Designing a minibinder against a diguanylate cyclase from Acidobacteriota

Target sequence: MVASEITEIELDRDKLLREVAELVGAGLDRSEKIQKIADTVRLFGNYRWVGIYDVDEHQISVIAWSGIGAPAYPRFRVTQGLSGEAVRTRRTVISNDVANDPRYLTAFGNTQSEIIVPIIAEPGGPVIGTIDVESDQTDAFGNDDRLVLEECASLLAQL

Starting binder: HMTPEERRRLIRAYRENMSRLIRLRMEYVDRAEEEFEDLSELYELMDRWEERGAEFFASGETPSEAERERFLEDFKRDMDRLIEEMRRRQ

A model of the two together, with the target as the first chain:
Amino acid sequence: MVASEITEIELDRDKLLREVAELVGAGLDRSEKIQKIADTVRLFGNYRWVGIYDVDEHQISVIAWSGIGAPAYPRFRVTQGLSGEAVRTRRTVISNDVANDPRYLTAFGNTQSEIIVPIIAEPGGPVIGTIDVESDQTDAFGNDDRLVLEECASLLAQL
Amino acid sequence: HMTPEERRRLIRAYRENMSRLIRLRMEYVDRAEEEFEDLSELYELMDRWEERGAEFFASGETPSEAERERFLEDFKRDMDRLIEEMRRRQ
């Protein structure tokens, strides 16, 4: 398929969420589910790179990724970067121009925007993971991305 | 008034310096995990040095290579001292 023949495809929130929910309920290992969910979010969301991380008291550690390659920092301190801010605030963090954002912990040299969504197992509980999505375009993430990824985080929290 | 290009250059330098601190911290964690079950004090010291690094490397002018090396050596000294103390308490 040549790039000129691809029509512009908008994010289909319902289709992506149905696929993720199906994987959550599948008869697969937890680690297989998480990897397939990373792939599904990347492919159906048309994202450049997706990582899913485990969060404990001290560290943030990658447990699955989909895209151009493994992140430069597969483990890092729970306080660091945009991920650390998402953990501390328990809220989604968007950086739509990382060239001007000192918080960005460089995973890929060509990243221009990043969104990080905390995974919280129960209301009021700790952050147990994050979904990390990166783009080589500035301003890649808006409210539709935030909402769909927050729903993905809610589904991932069931695992 | 700083141009956008100058600002991006300073941010890149800041992140490179913080990355050096991060890599060094992970070397300490990797070694300490083999020796100790509880690394809480080590992580607390690392957090204090991250705060110092954020202030030091963001202070408006990029530190010289010599200043950067002194900062990293001071960090190493504090980490080595704490690890020695942790060993004595085992």
């Amino acid at each position: 398929m040549v790039a000129s023949e691809i029509t512009e495809i908008e994010l289909d929130r319902d289709k992506l969420l149905r696929e993720v929910a199906e994987l959550v309920g599948a008869g697969l290992d937890r680690s297989e589910k998480i990897q397939k969910i990373a792939d599904t979010v990347r492919l159906f969301g048309n994202y450049r790179w997706v990582g899913i991380y485990d969060v404990d008291e001290h560290q943030i550690s990658v447990i699955a990724w989909s895209g151009i390659g493994a992140p430069a920092y597969p483990r890092f301190r729970v306080t660091q970067g945009l991920s650390g801010e998402a953990v501390r605030t328990r809220r989604t963090v968007i950086s739509n121009d990382v060239a001007n954002d000192p918080r960005y912990l460089t995973a890929f040299g060509n990243t221009q925007s990043e969104i990080i969504v905390p995974i919280i197992a129960e209301p009021g509980g700790p952050v147990i993971g994050t979904i990390d999505v990166e783009s080589d375009q500035t301003d890649a993430f808006g409210n539709d991305d935030r909402l769909v990824l927050e729903e993905c985080a809610s589904l991932l929290a069931q695992l | 008034h700083m141009t956008p290009e100058e600002r991006r250059r300073l941010i890149r330098a800041y992140r490179e310096n913080m990355s050096r601190l991060i890599r060094l911290r992970m070397e300490y964690v990797d070694r300490a995990e083999e020796e100790f079950e509880d690394l809480s004090e080590l992580y607390e010291l690392m957090d204090r040095w991250e705060e110092r690094g954020a202030e030091f490397f963001a202070s408006g002018e990029t530190p010289s290579e010599a200043e950067r090396e002194r900062f990293l050596e001071d960090f190493k000294r504090d980490m080595d001292r704490l690890i020695e103390e942790m060993r004595r308490r085992q």

Every structure and every effect on binding described here comes from computation, not from experiment.

1. The first change is E33F, in the binder's first helix, where E33 forms a salt bridge with target R75. With it in place, the binder is predicted to underperform the starting design, and it cannot be placed reliably on the target. Phenylalanine cannot pair with arginine's charge, which is the likely cost.

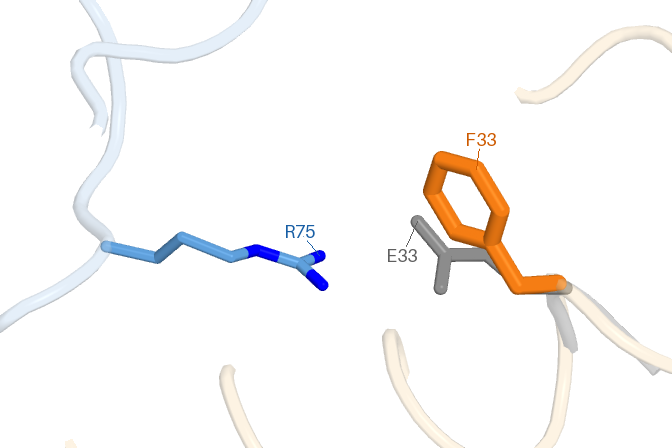
E33F beside target R75, overlaid on the earlier pose, with the old side chain gray, the new one orange and target residues blue. Each close-up shows one of several predicted models, with close polar atoms joined by dashes; the description keeps to bonds found in a majority of the models.

2. Next is I22T, also in helix 1, where I22 rests against target Y73 and Q80. Predicted binding is stronger, and T22 is carried forward. Threonine keeps the Y73 contact, adds one with target L105 and hydrogen-bonds to Q80. Its methyl and hydroxyl groups seem to suit this partly greasy, partly polar patch.

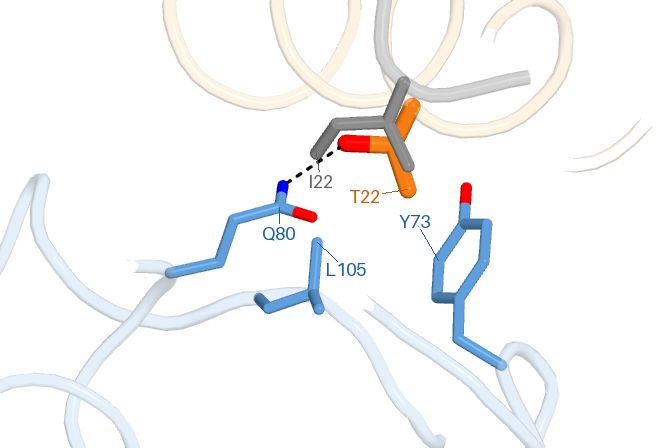
I22T with target Y73, Q80 and L105.

3. R15N replaces a helix 1 arginine that hydrogen-bonds to the backbone of target V98 and D101 and lies against P102 and Y104. Judged against the best design so far, it confers greatly diminished predicted binding and is dropped. No dependable pose emerges. Asparagine is probably too short to reach that loop's backbone.

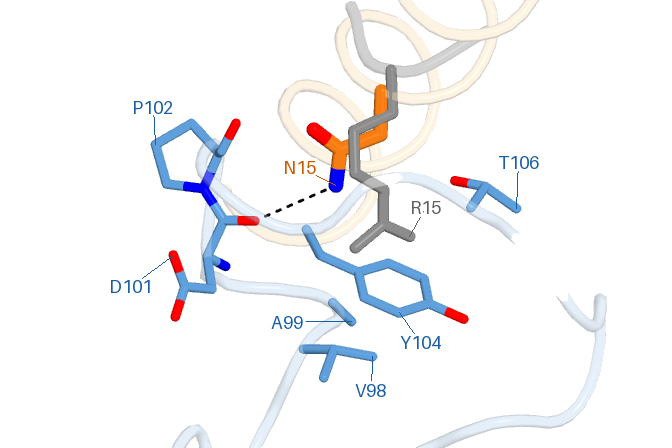
R15N with target V98, D101, P102 and Y104.

4. I11L alters a helix 1 residue that sits against target N100 and P102. The computed verdict is reduced binding, so I11 stays. The binder's placement becomes uncertain. Both side chains are equally large and hydrophobic, so isoleucine's branching near the backbone may simply fit this loop better.

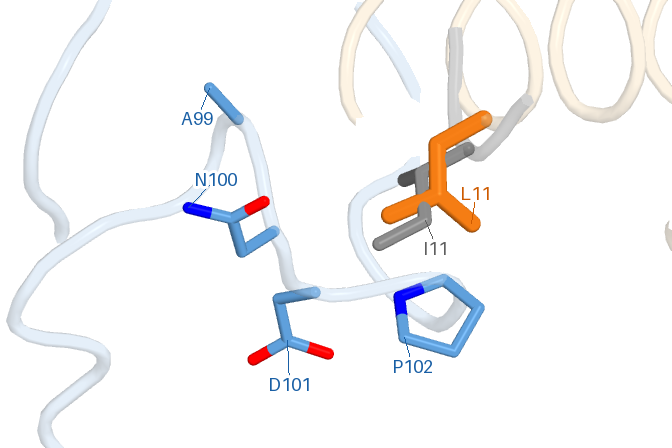
I11L with target N100 and P102.

5. Y43F removes the hydroxyl from a helix 2 tyrosine that contacts target H58, Q59 and R77. With this change, the model has the binder underperforming the best design so far, and Y43 is kept. F43 only grazes R77, and the bridge from binder E33 to target R75 disappears, although a few contacts form elsewhere. A polar tip probably helps seat this side chain among polar neighbours.

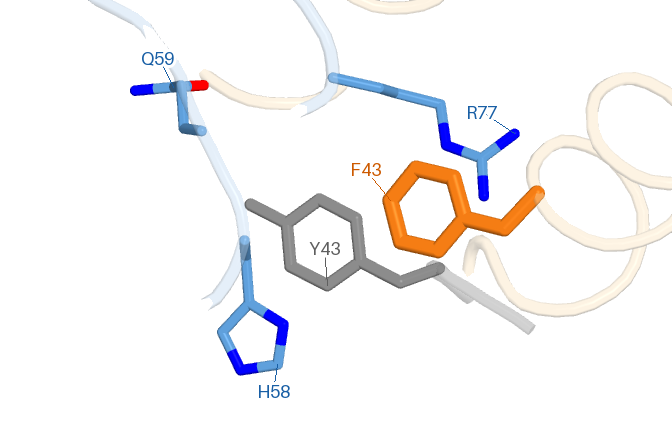
Y43F with target H58, Q59 and R77.

6. This design combines R8K, R15Q and M18Q in helix 1. R8 touches target A99, R15 holds the V98 and D101 backbone, and M18 has no steady partner. Predicted binding is about the same, and the changes are not adopted. K8 meets target N100, while Q18 brushes Q80 and L105. Q15 loses arginine's contacts with P102 and Y104 but keeps both backbone hydrogen bonds, suggesting that these need reach more than charge.

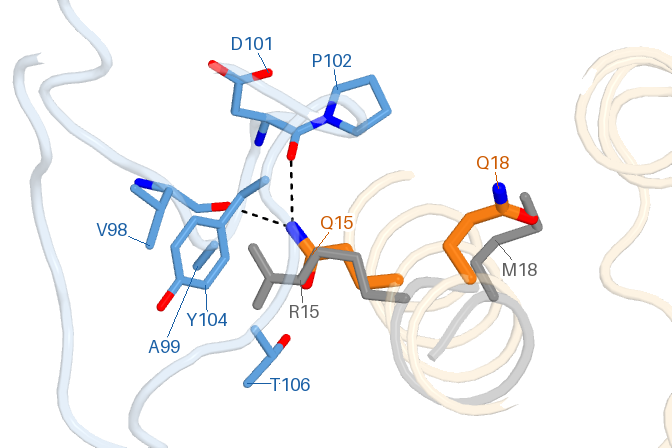
R15Q and M18Q, with target V98, D101, P102 and Y104.

7. R15K comes with D30E in helix 1 and D47S in helix 2. R15 binds the target loop, while D30 and D47 form salt bridges with target R75 and R77, respectively. Against the best design so far, the trio confers sharply diminished predicted binding and is discarded. The model finds no convincing pose. Serine gives up a charge pair and lysine may bridge the backbone poorly, but their effects cannot be separated.

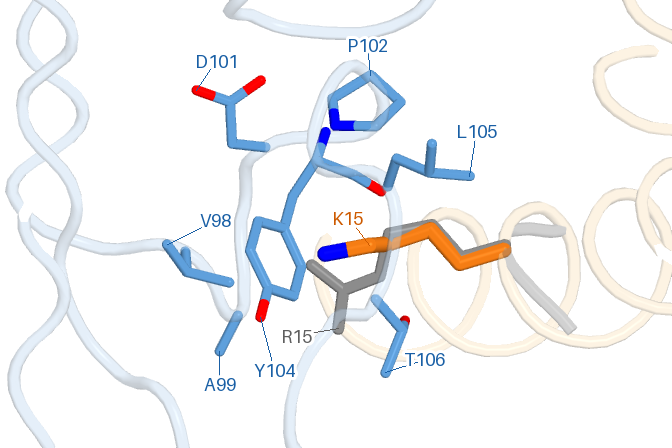
R15K overlaid on the earlier pose, with target V98, D101, P102 and Y104.

8. Next come R7K, R25K and D47N. Binder R7 hydrogen-bonds to target N100, R25 lies against Q80 and the like-charged R77, and D47 pairs with R77. The predicted verdict is greatly reduced binding, so none is kept. The binding mode is again unresolved. Neutralizing D47 while leaving a positive charge at 25 plausibly makes R77 harder to approach, though R7K may also contribute.

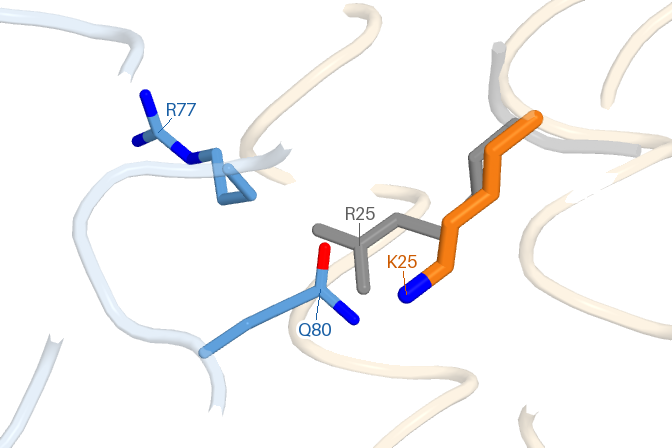
R25K overlaid on the earlier pose, with target R77 and Q80.

9. R15T, T22V and R23Y all fall in helix 1. R15 anchors the target loop, T22 hydrogen-bonds to target Q80, and R23 leans on Y73. With these in place, the binder is expected to fall far short of the best design so far, which stands. No trustworthy pose results. Threonine is short for position 15 and valine lacks T22's hydroxyl, but no single change can be blamed.

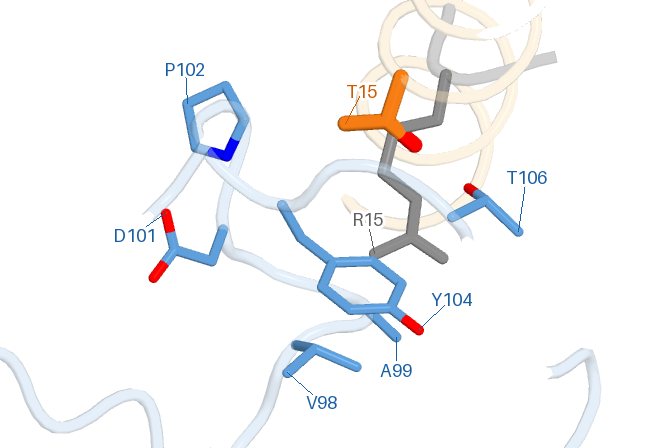
R15T with target V98, D101, P102 and Y104.

10. R25Q replaces the binder arginine that lies against target R77 and Q80. Modelled binding is stronger, and Q25 is carried forward. Glutamine hydrogen-bonds to Q80, while binder M26 gains contact with target F76 and binder M46 with R77. Relief of repulsion between the two arginines is a likely reason.

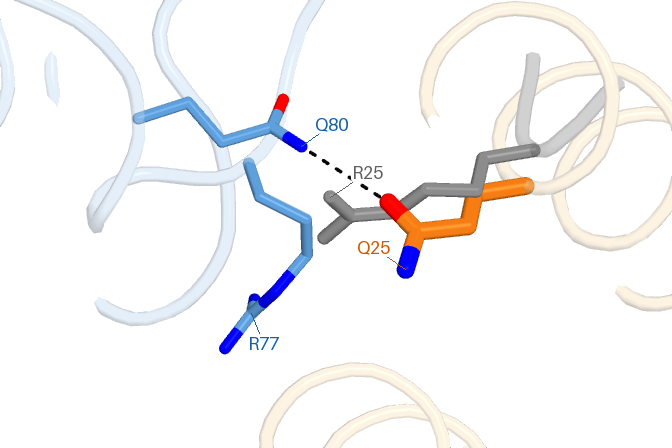
R25Q with target R77 and Q80.

11. R15Q and M18Q now appear with D30E. Beforehand, R15 grips the target loop, M18 has no lasting contact, and D30 pairs with target R75. Compared with the best design so far, the set confers greatly improved predicted binding, and all three are kept. Q15 preserves the hydrogen bonds to target V98 and D101, Q18 lightly meets Q80 and L105, and E30 has no steady partner. Binder S19 gains a hydrogen bond to target Y73, while R23 loses one. These contacts do not explain so large a gain, and no one change can take the credit.

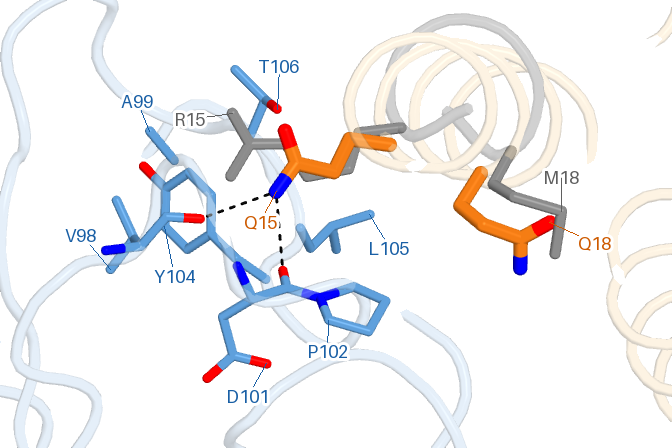
R15Q and M18Q, with target V98, D101, Y104 and L105.

12. This design joins I11L, E33Q and D47N. I11 touches target N100, while E33 and D47 pair with target R75 and R77. The computed verdict is much reduced binding, and the set is dropped. L11 contacts N100 and P102, Q33 only skims target Q59, and N47 hydrogen-bonds to R77. Binder E50 takes up a salt bridge with R77, but contacts with target Q80 are lost. Neutralizing both acids probably hurts, although I11L was also unfavorable alone.

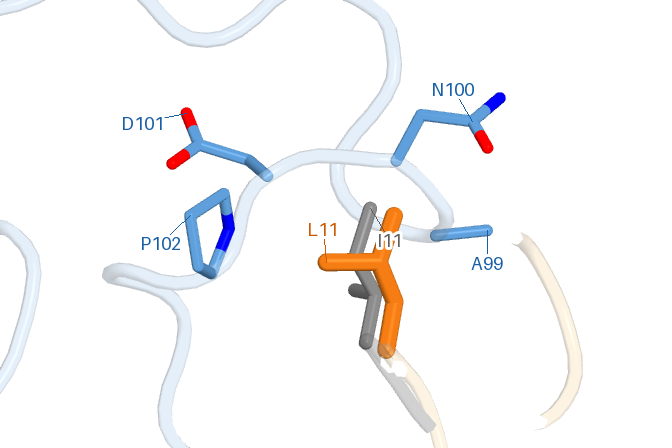
I11L with target N100 and P102.

13. Next are Q25V and V29K in helix 1, with E50H in helix 2. Q25 hydrogen-bonds to target Q80, V29 grazes Q59 and R75, and E50 hydrogen-bonds to T79 and touches Q80. With these changes, the binder is predicted to do far worse than the best design so far, so they are discarded. It docks differently: V25 meets target L147, K29 pairs with target D144 near R13, and H50 has no stable partner. Losing two hydrogen bonds and adding positive charge near R75 may together disfavor the original site.

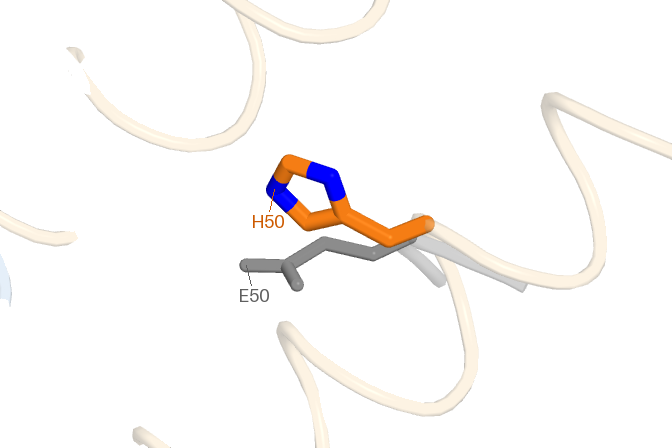
E50H, with the old binder overlaid on the new pose and no target residue close enough to draw.

14. Y43R replaces the helix 2 tyrosine that lies against target H58, Q59 and R77. Predicted binding is essentially the same, and Y43 stays. R43 touches and hydrogen-bonds to H58 and makes a backbone hydrogen bond with R77. Together with Y43F, this suggests that a large side chain with a polar end matters more here than a ring.

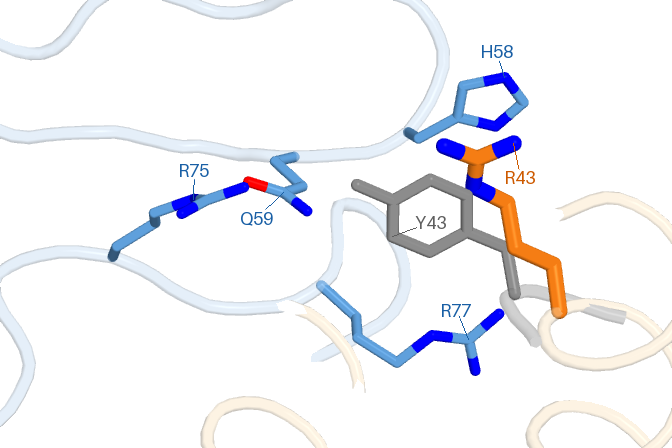
Y43R with target H58, Q59, R75 and R77.

15. G53A changes a helix 2 glycine with no steady target contact. Judged against the best design so far, it confers improved predicted binding and is kept. A53 has no steady contact either. Binder Q25 shifts from target Q80 to R77, and binder M26 gains contacts with F76 and R77. Alanine favors helices more than glycine does, so the benefit may come from a firmer helix.

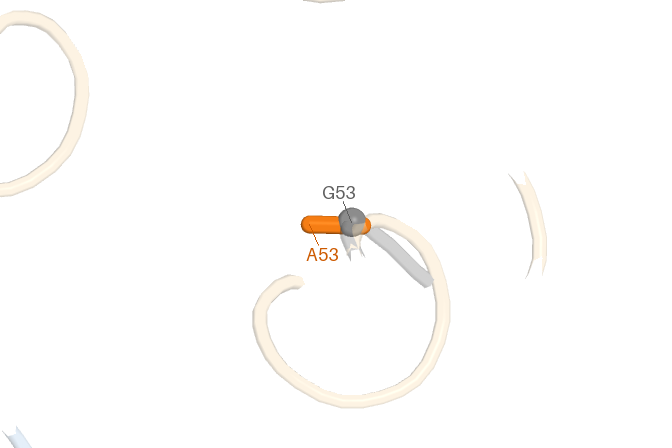
G53A, with no target residue close enough to draw.

16. R8K and L21F in helix 1 accompany E37G in the binder's loop. R8 just brushes target N100, and the other two have no regular partners. The modelled verdict is reduced binding, so none is adopted. K8 still skims N100, F21 grazes target Q80, and G37 remains out of contact. Binder E50 trades its hydrogen bond to Q80 for a salt bridge with R77. These small shifts do not clearly explain the loss.

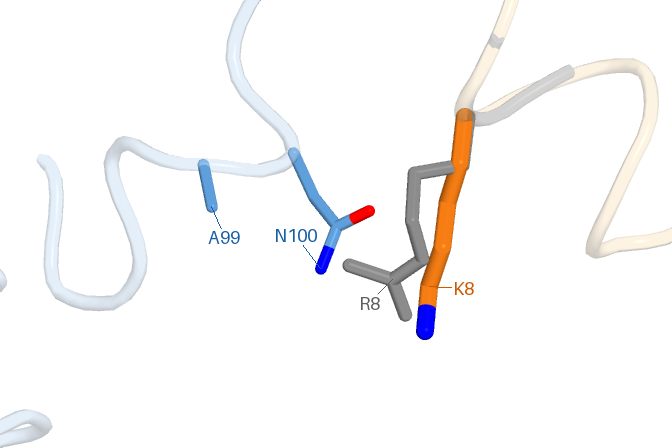
R8K with target A99 and N100.

The best design overall is design 15, carrying R15Q, M18Q, I22T, R25Q, D30E and G53A. It is predicted to bind far better than the starting design, with a confidently modelled interface.

Final binder: HMTPEERRRLIRAYQENQSRLTRLQMEYVERAEEEFEDLSELYELMDRWEERAAEFFASGETPSEAERERFLEDFKRDMDRLIEEMRRRQ

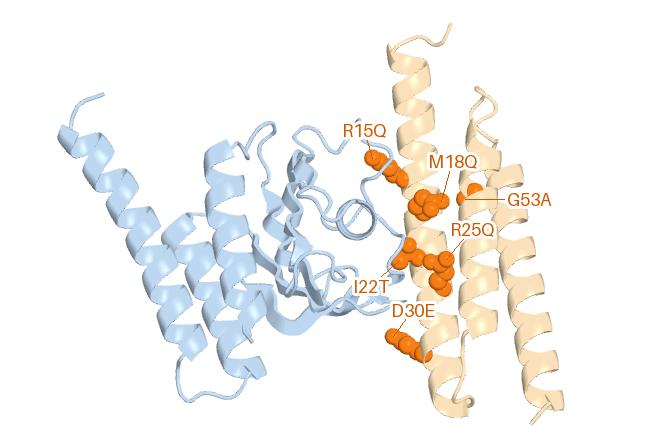
The final complex, with the target pale blue, the binder pale orange and side chains that differ from the start as orange spheres.

The predictions favor a binder that serves three parts of this target. At the V98 to P102 loop, they favor isoleucine at binder position 11, with Y14 alongside, and glutamine or arginine at 15 to hydrogen-bond to the backbone. Around target Y73, Q80 and L105, they favor small, partly polar threonine at 22, supported by S19 and by E50, which reaches T79 and Q80. At target R75 and R77, they favor acids at binder positions 33 and 47, neutral glutamine at 25, and a large, polar-tipped residue at 43, with M26 and M46 providing packing. Away from the interface, alanine is preferred to glycine at 53.

The predictions argue against short side chains at 15, leucine at 11, phenylalanine at 33 or 43, and positive charge at 25. Neutralizing D47 also looks risky, although that evidence comes only from combined changes.